Tuning an antibody Fv against an Rha family transcriptional regulator

The target, an Oxalobacteraceae Rha family regulator or possibly one domain of it: MSKHLVEPGKVIELLGGNAKTAALCEVTPGAVSQWLHNGIPRTQLKYLRAVRPDVFGEAPAKRKRQRTPAPPP

The starting Fv: VH: QITLKESGPTLVKPTQTLTLTCTVSGFSVTERFVHWIRQPPGKALEWLGVIKLLDFKLYNAAFMSRLTITKDNSKNQVVLTMNNMDPVDTATYYCARKDGDTGFFYYWGQGTLVTVSS VL: DIQMTQSPSSLSASVGDRVTITCKASQDIYKDLAWYQQKPGKAPKLLIYDASSRATGVPDRFSGSGYGTDFTFTISSLQPEDIATYFCQQNYDDEHTFGQGTKLEIK

Backbone model:
């Protein structure tokens, strides 16, 4: 299978660091740090790919008469 | 001050659809995510689901076939809809929000008891 | 999903006693665990987060410890107002699960 996945550290960096990633995902910065060892949970990846496709090298999802909302701070 | 309050019918007949509304104050439903959690009498809490950014929805697998969570940004409300109610769905229903510093459910509504009975 | 198993299911103790409740996760959840207090007819109240940190305004007699799969909640000196049900919750993944609770009564 293709292995073009971004490493957890790269994903977190592109999201703006532990604190911003934690806020976006509703977890603590400590939980985000643990993802470096265990990987990003699959439910979080599904969410992150939907709201920040740019981080994963994906085009924003098309929406009728809507732009992709800005991610939360 | 952050508050959440559940409202809706307290008695539902089997097979009917439950609709509950969580009205929040002190934050916007566009900025923070409201979760639905229920507690059958004398039993453990059960997480039901959440609506996040871009209306991204995550549901407990056991309920996902009958569960819909939507939001109304203009009224600052989050709505739970659960189809085909059964007496085993009798529970207190809570809406809750996580605290940004802890990442755990610090903010809870008072809860509303929904009884499913003929 | 991640199962949270609590023990004991009920406990009776005297004012001033040290009370200990345990919670076991079905997989490693690191320290992503909270303890809640719930009094009859009320919403849960967060007491402990990240296994051992007290939430704002929670008295010092409440403490937690643990890492991985085995977690402990302690009330160092039981007070009359501590009559409640206590339960744990994992926050490791988004499909949050809760322990079934420990009902605490005062003798």
């Amino acid at each position: 299978m293709s292995k073009h996945l971004v490493e957890p550290g790269k994903v977190i960096e592109l999201l703006g660091g532990n604190a911003k990633t934690a806020a976006l995902c509703e977890v603590t910065p400590g939980a985000v740090s643990q993802w470096l060892h265990n990987g990003i949970p699959r439910t979080q990846l599904k969410y992150l790919r939907a709201v920040r496709p740019d981080v994963f090298g994906e085009a924003p999802a098309k929406r009728k008469r809507q732009r992709t909302p800005a991610p939360p701070p | 001050q952050i508050t959440l309050k559940e409202s809706g019918p307290t008695l539902v007949k089997p097979t009917q659809t439950l609709t509950l509304t969580c009205t929040v104050s002190g934050f916007s439903v566009t900025e923070r995510f409201v979760h639905w959690i229920r507690q059958p009498p004398g039993k453990a809490l059960e997480w039901l689901g959440v609506i996040k950014l871009l209306d991204f929805k995550l549901y407990n697998a056991a309920f996902m076939s009958r569960l819909t969570i939507t939001k109304d940004n203009s009224k600052n409300q989050v709505v739970l809809t659960m189809n085909n109610m059964d007496p085993v769905d009798t529970a207190t229903y809570y809406c809750a929000r996580k605290d940004g510093d802890t990442g755990f459910f610090y903010y809870w509504g008072q809860g509303t008891l929904v009884t499913v009975s003929s | 999903d991640i199962q949270m198993t609590q023990s004991p299911s009920s406990l009776s103790a005297s004012v001033g006693d040290r009370v200990t409740i345990t919670c076991k996760a079905s997989q490693d959840i690191y320290k992503d665990l909270a303890w809640y207090q719930q009094k009859p007819g009320k919403a849960p109240k967060l007491l402990i987060y990240d296994a051992s940190s007290r939430a704002t305004g929670v008295p010092d007699r409440f403490s937690g410890s643990g890492y991985g799969t085995d977690f402990t909640f302690t009330i160092s000196s039981l007070q009359p107002e501590d009559i409640a049900t206590y339960f744990c919750q994992q926050n490791y993944d988004d499909e949050h699960t809760f322990g079934q609770g420990t009902k605490l009564e005062i003798k």

The site covers the target's helical residues Ala22 to Cys25, the loop from Glu26 to Thr28, and more helical surface at Ala31, Gln34, Asn38, Thr43, Gln44, Lys46, Tyr47, Ala50 and Val51. Antibody residues are labelled VH or VL, unlabelled residues are the target's, and numbering is sequential along each chain. Every structure and binding effect here is a computed prediction, not a measurement. The starting Fv cannot be placed on the target with confidence.

In the first trial, the VH F33L variant shows poorer predicted binding than the start. Leucine replaces an aromatic ring in CDR-H1, but neither design has a reliable pose, so we have no contacts to explain the loss.

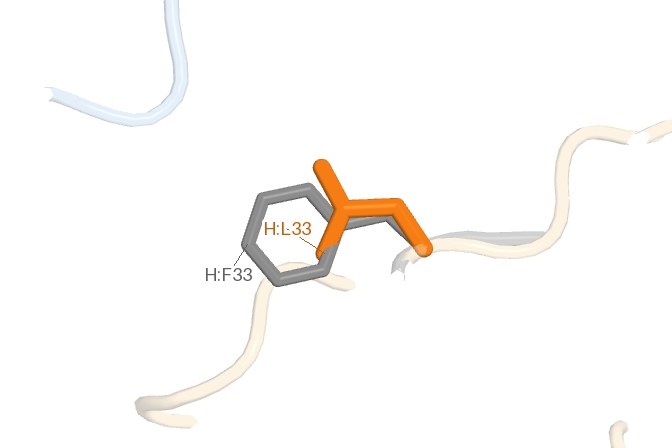
VH F33L, with the old binder laid onto the new pose, the old side chain gray and the new one orange; target residues, blue in close-ups, are too distant to appear. Throughout, dashed lines are the polar contacts of just the one model drawn; the text goes by what most predictions agree on, which may be fewer bonds.

The CDR-H2 substitution VH F56D is predicted to weaken binding. It trades a large hydrophobic ring for a small carboxylate, and the pose remains too uncertain to interpret.

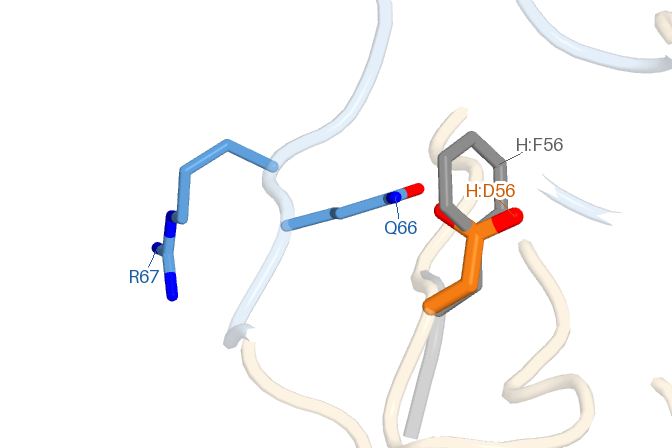
VH F56D, with the old binder laid onto the new pose, beside target Gln66 and Arg67.

Next is VH G103M, and this Fv is predicted to bind far more strongly than the start. A well-defined pose appears, with the CDR-H3 methionine lying against Glu26, Val27 and Thr28. Glycine has no side chain to offer, whereas a long, flexible, nonpolar one can mould itself to this loop and probably anchors the complex. This becomes the running best.

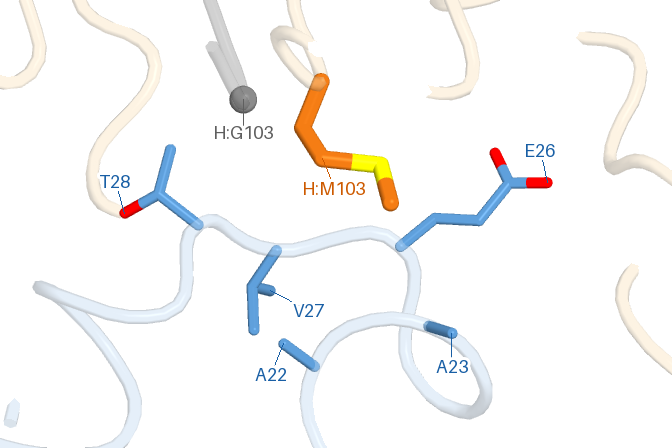
VH G103M with target Ala22, Ala23, Glu26, Val27 and Thr28.

In silico, VL Y30H should lower affinity. The CDR-L1 tyrosine covers Gly30 and Gln34, while the smaller histidine reaches only Gln34. The pose moves, and VH Leu58 leaves Thr43. An alternative set of contacts forms: VH His35 hydrogen bonds to Glu26, VH Lys52 to the Cys25 backbone, and VH Lys98 leans on Glu26. These apparently do not repay the lost packing.

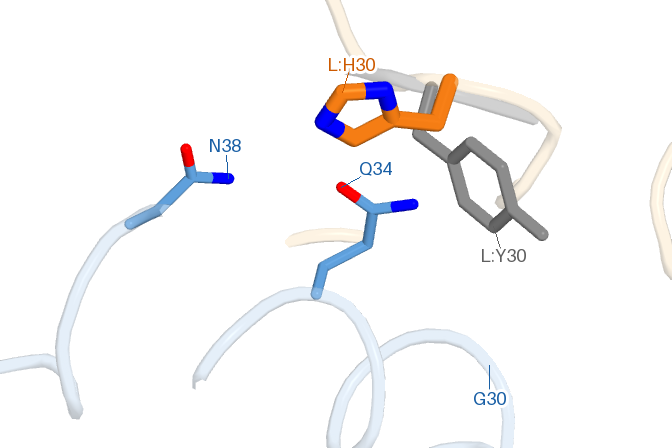
VL Y30H with target Gly30, Gln34 and Asn38.

The VH L53F+L54H variant shows essentially unchanged predicted binding. VH Phe53 keeps the leucine's contact with Tyr47 and adds Leu24. VH His54 stays against Val51, exchanging a backbone hydrogen bond to Arg63 for a bond to the Ala50 backbone. The alternative contacts appear, but VH Phe33 loses its backbone hydrogen bond to Glu26. Gains and losses seem to cancel, and the pair is not kept.

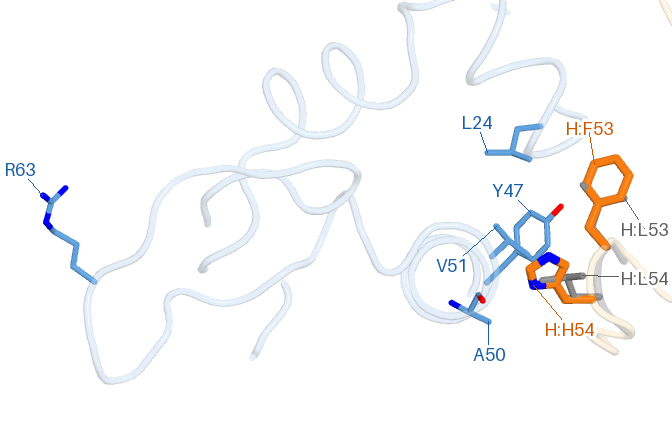
VH L53F+L54H with target Leu24, Tyr47, Ala50, Val51 and Arg63.

In the two CDR3 loops, VH M103G + VL Y92N greatly weakens modelled binding. Glycine only grazes the loop that methionine covered, and the asparagine loses the tyrosine's faint contact with Asn38. The Fv shifts into the alternative contacts, giving up the VH Phe33 backbone bond, VH Leu53 against Tyr47 and VH Leu58 against Thr43. Given its earlier effect alone, losing the methionine is probably the main cause, though the VL substitution may contribute.

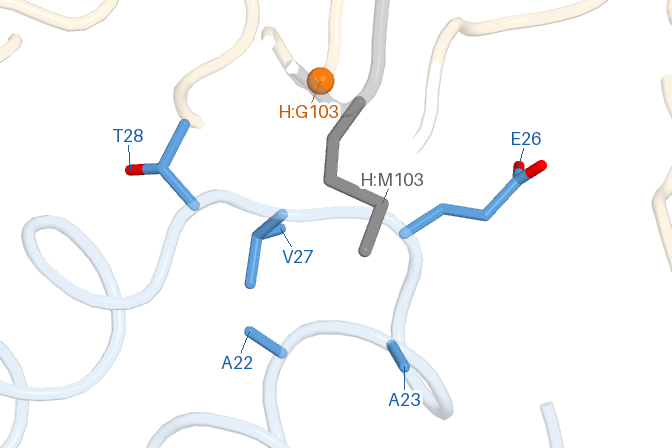
VH M103G with target Ala22, Ala23, Glu26, Val27 and Thr28.

With VH K52M, the Fv is expected to bind about as strongly as the running best. Lysine and methionine both rest on Tyr47, suggesting that this contact uses the nonpolar length of the side chain more than its charge. VH Leu54 picks up Ala50, and VL Tyr30 trades its Gly30 contact for a hydrogen bond to Gln34. The lysine stays.

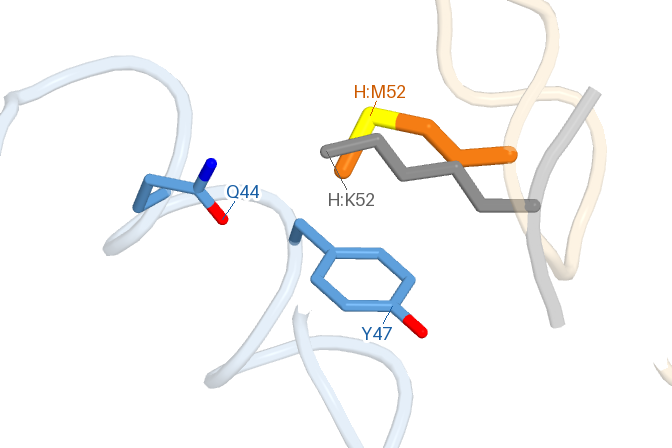
VH K52M with target Gln44 and Tyr47.

By computation, VH F33L + VL Y92R should reduce affinity. VH Phe33 spans Cys25, Glu26 and Tyr47, whereas leucine retains only the packing and backbone hydrogen bond with Glu26. VL Arg92 merely brushes Gln34 and Asn38, much as the tyrosine brushed Asn38. Losing the ring's bridge from loop to helix is a plausible cause, but this trial cannot separate the two substitutions.

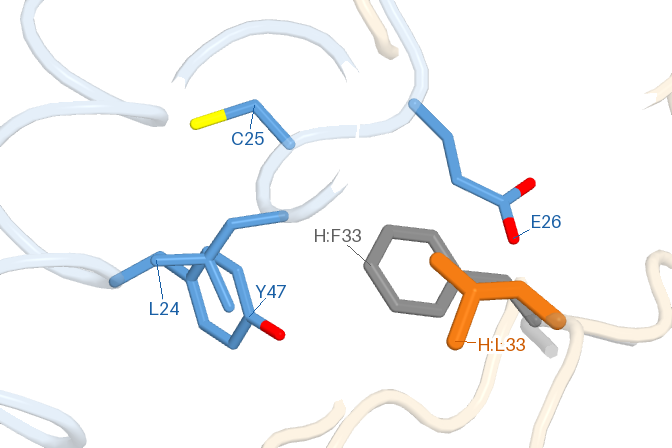
VH F33L with target Leu24, Cys25, Glu26 and Tyr47.

The VH R32K + VL E95N variant shows poorer computed binding. The arginine's marginal contact with Glu26 disappears, and neither residue at VL 95 engages the target steadily. The pose nevertheless slides into the alternative contacts and loses the VH Phe33 backbone bond. The effect may be indirect, and we cannot assign it to either substitution.

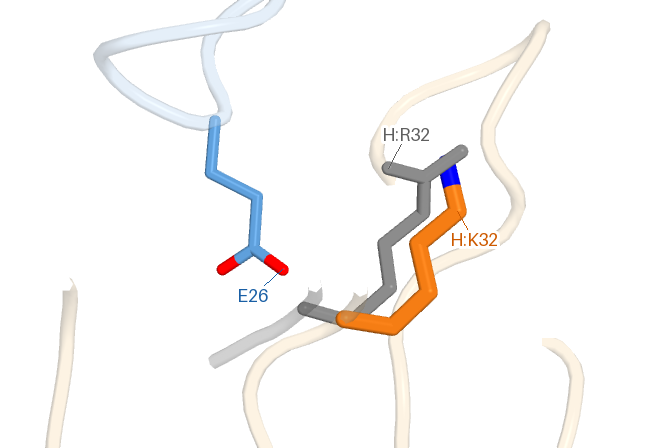
VH R32K with target Glu26.

In CDR-H2, VH F56I is predicted to weaken binding sharply. Phenylalanine lies across Lys46, Tyr47 and Ala50, about a turn of helix, while isoleucine reaches only Tyr47. The Fv moves, gaining the alternative contacts but losing the VH Phe33 backbone bond and VH Leu58 against Thr43. Hydrophobicity alone seems insufficient here; the breadth of a flat ring probably matters too.

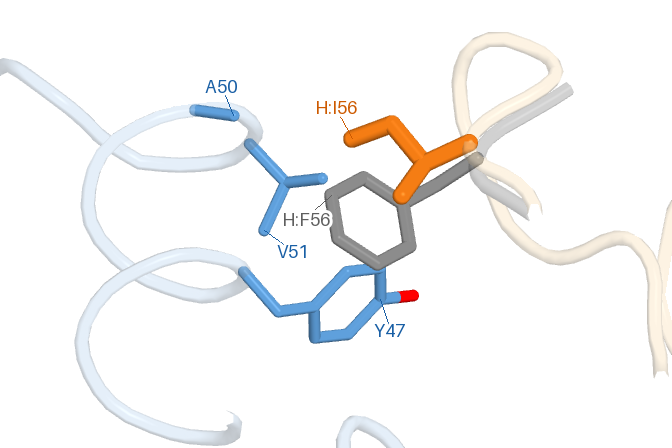
VH F56I, with the old binder laid onto the new pose, beside target Tyr47, Ala50 and Val51.

Next comes VH F33I+F56T, which is predicted to bind far more weakly than the running best. The two rings both contact Tyr47 and between them cover Cys25, Glu26, Lys46 and Ala50. With smaller, beta-branched residues in their place, no dependable pose remains. That fits a shared aromatic core, without telling us each ring's part.

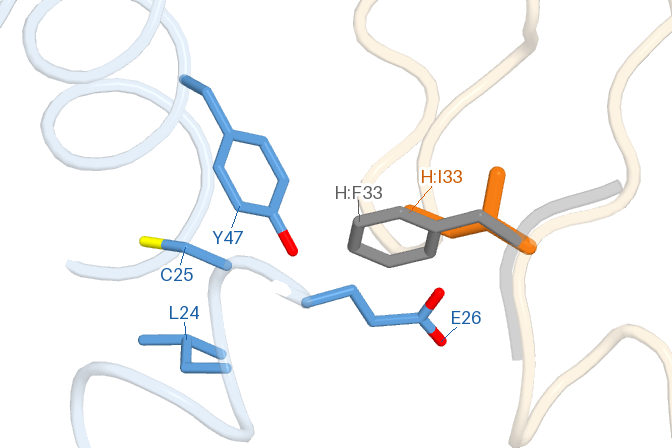
VH F33I, with the variant laid onto the earlier pose, beside target Leu24, Cys25, Glu26 and Tyr47.

In silico, VH Y59S should lower affinity. Neither tyrosine nor serine makes a lasting target contact, yet the pose shifts and VH His35 and VH Lys98 engage Glu26. The contacts do not explain the loss; perhaps the tyrosine helps hold CDR-H2 in shape.

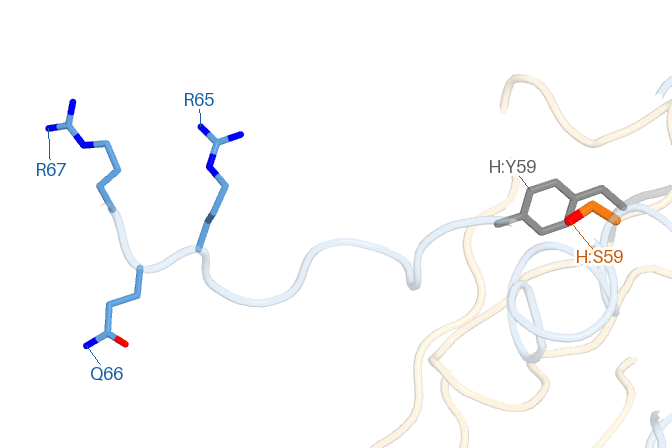
VH Y59S with target Arg65, Gln66 and Arg67.

The VH F56H+Y59P variant shows much poorer predicted binding. Histidine keeps Lys46 and Tyr47 but loses Ala50, the proline stays off the target, and VH His35 and VH Lys98 again meet Glu26. A smaller, more polar ring may suit this helix badly, and proline may distort the antibody backbone. Either or both could be responsible.

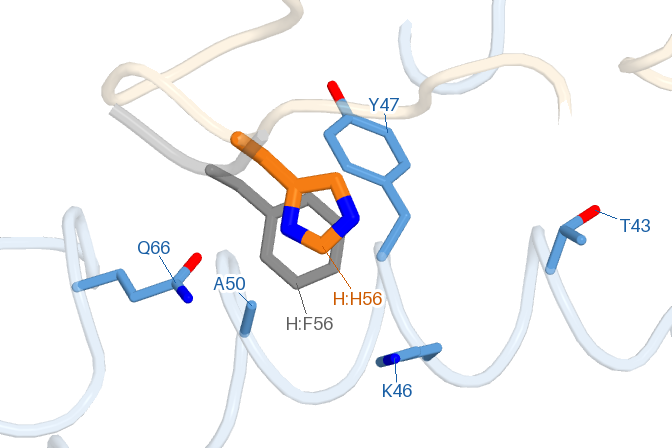
VH F56H with target Thr43, Lys46, Tyr47, Ala50 and Gln66.

The CDR-H2 substitution VH F56K greatly weakens predicted binding. Without the ring over Lys46, Tyr47 and Ala50, the Fv can no longer be placed reliably. Lysine lacks a flat face and would bring a positive charge near target Lys46, both likely handicaps.

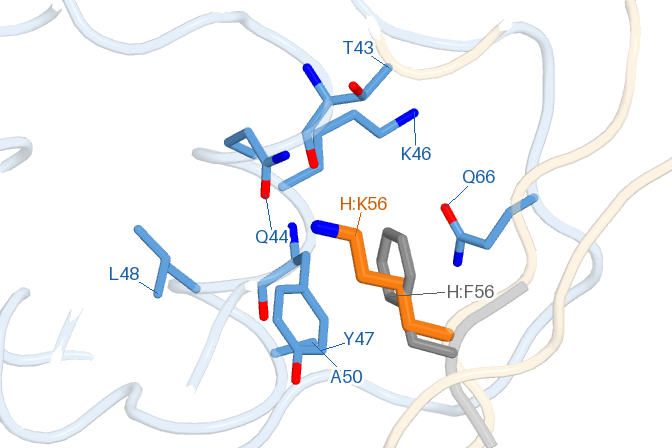
VH F56K, with the variant laid onto the earlier pose, beside target residues including Lys46, Tyr47 and Ala50.

With VH T30A+L54V, the Fv is predicted to bind more strongly than the running best. Neither residue at VH 30 holds a target contact. VH Leu54 had Val51 and a backbone hydrogen bond to Arg63; valine drops that bond and sits against both Ala50 and Val51. VH Leu53 also reaches Val51, while VH Phe56 gives up Ala50. The compact valine may fit this small hydrophobic patch better, but an indirect benefit from the alanine cannot be excluded. Both substitutions join the running best.

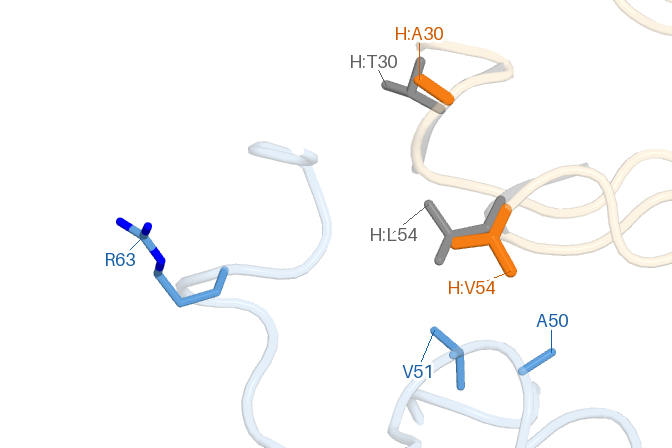
VH T30A+L54V with target Ala50, Val51 and Arg63.

On this new background, VH K52M should leave computed affinity about where it is. Methionine again takes over the contact with Tyr47. VH Phe56 regains Ala50, while VL Asp94 loses a hydrogen bond to Gln44. The charge once more looks dispensable, but the substitution is not carried forward.

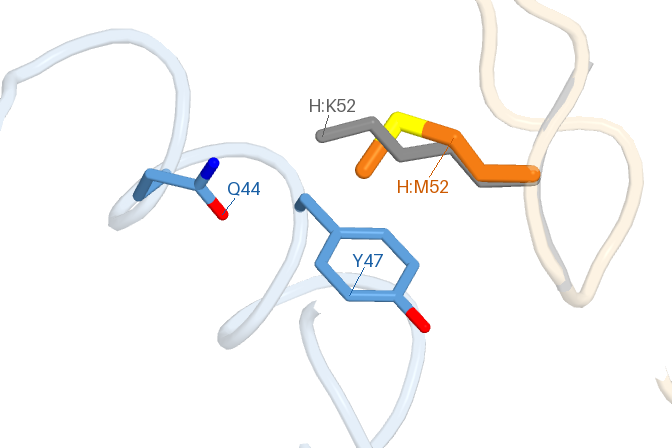
VH K52M with target Gln44 and Tyr47.

The VH F33N variant shows poorer predicted binding. Asparagine both touches Glu26 and hydrogen bonds to it, but loses the ring's contacts with Cys25 and Tyr47. Leucine lost the same two, so the reach of phenylalanine appears to count for more than a polar partner for Glu26.

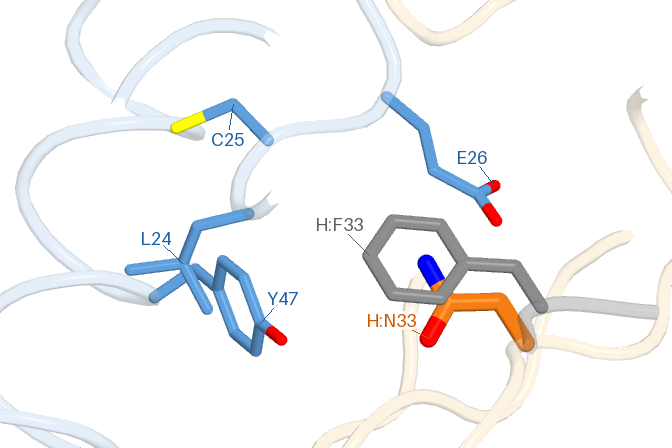
VH F33N with target Leu24, Cys25, Glu26 and Tyr47.

The best design overall carries VH T30A+L54V+G103M, has a confidently modelled interface, and is predicted to bind far better than the start: VH: QITLKESGPTLVKPTQTLTLTCTVSGFSVAERFVHWIRQPPGKALEWLGVIKLVDFKLYNAAFMSRLTITKDNSKNQVVLTMNNMDPVDTATYYCARKDGDTMFFYYWGQGTLVTVSS VL: DIQMTQSPSSLSASVGDRVTITCKASQDIYKDLAWYQQKPGKAPKLLIYDASSRATGVPDRFSGSGYGTDFTFTISSLQPEDIATYFCQQNYDDEHTFGQGTKLEIK

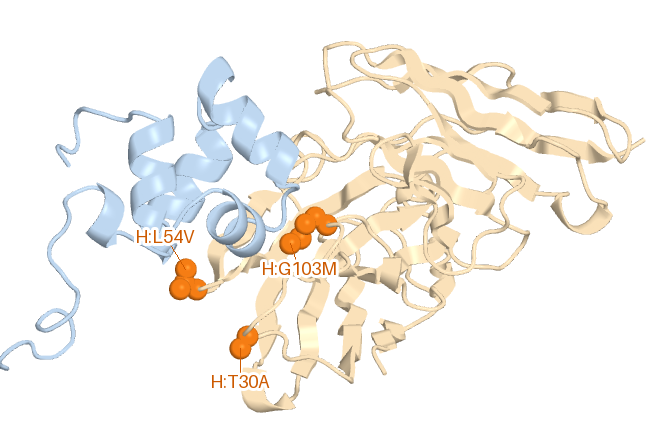
The whole final complex, with the target pale blue, the binder pale orange and side chains that differ from the start as orange spheres.

Against this target, the predictions favor nonpolar packing on two neighbouring surfaces. One is Ala23 and the loop from Glu26 to Thr28, covered by methionine at VH 103, with VH Phe104 against Thr28 and VH Lys98 bonded to the Glu26 backbone. The other is the helix around Tyr47, which takes phenylalanine at VH 56, a long side chain such as lysine or methionine at VH 52, and aliphatic residues at VH 53, 54 and 58, although the pair at 53 and 54 tolerates rings. Phenylalanine at VH 33 bridges the two surfaces.

The light chain supplies a more polar rim. VL Tyr30 and VL Tyr92 rest on Gln34, and hydrogen bonds run from VL Asp32 to Thr28, VL Tyr92 to Asn38, and VL Asp94 to Thr43 and Gln44.

The predictions argue against glycine at VH 103, against replacing the rings at VH 33 and 56 with smaller, polar or charged groups, and against shrinking VL Tyr30 or even VH Tyr59, which has no steady target contact. Extra hydrogen bonds around Glu26 are a poor guide, since they repeatedly appear in variants with weaker predicted binding.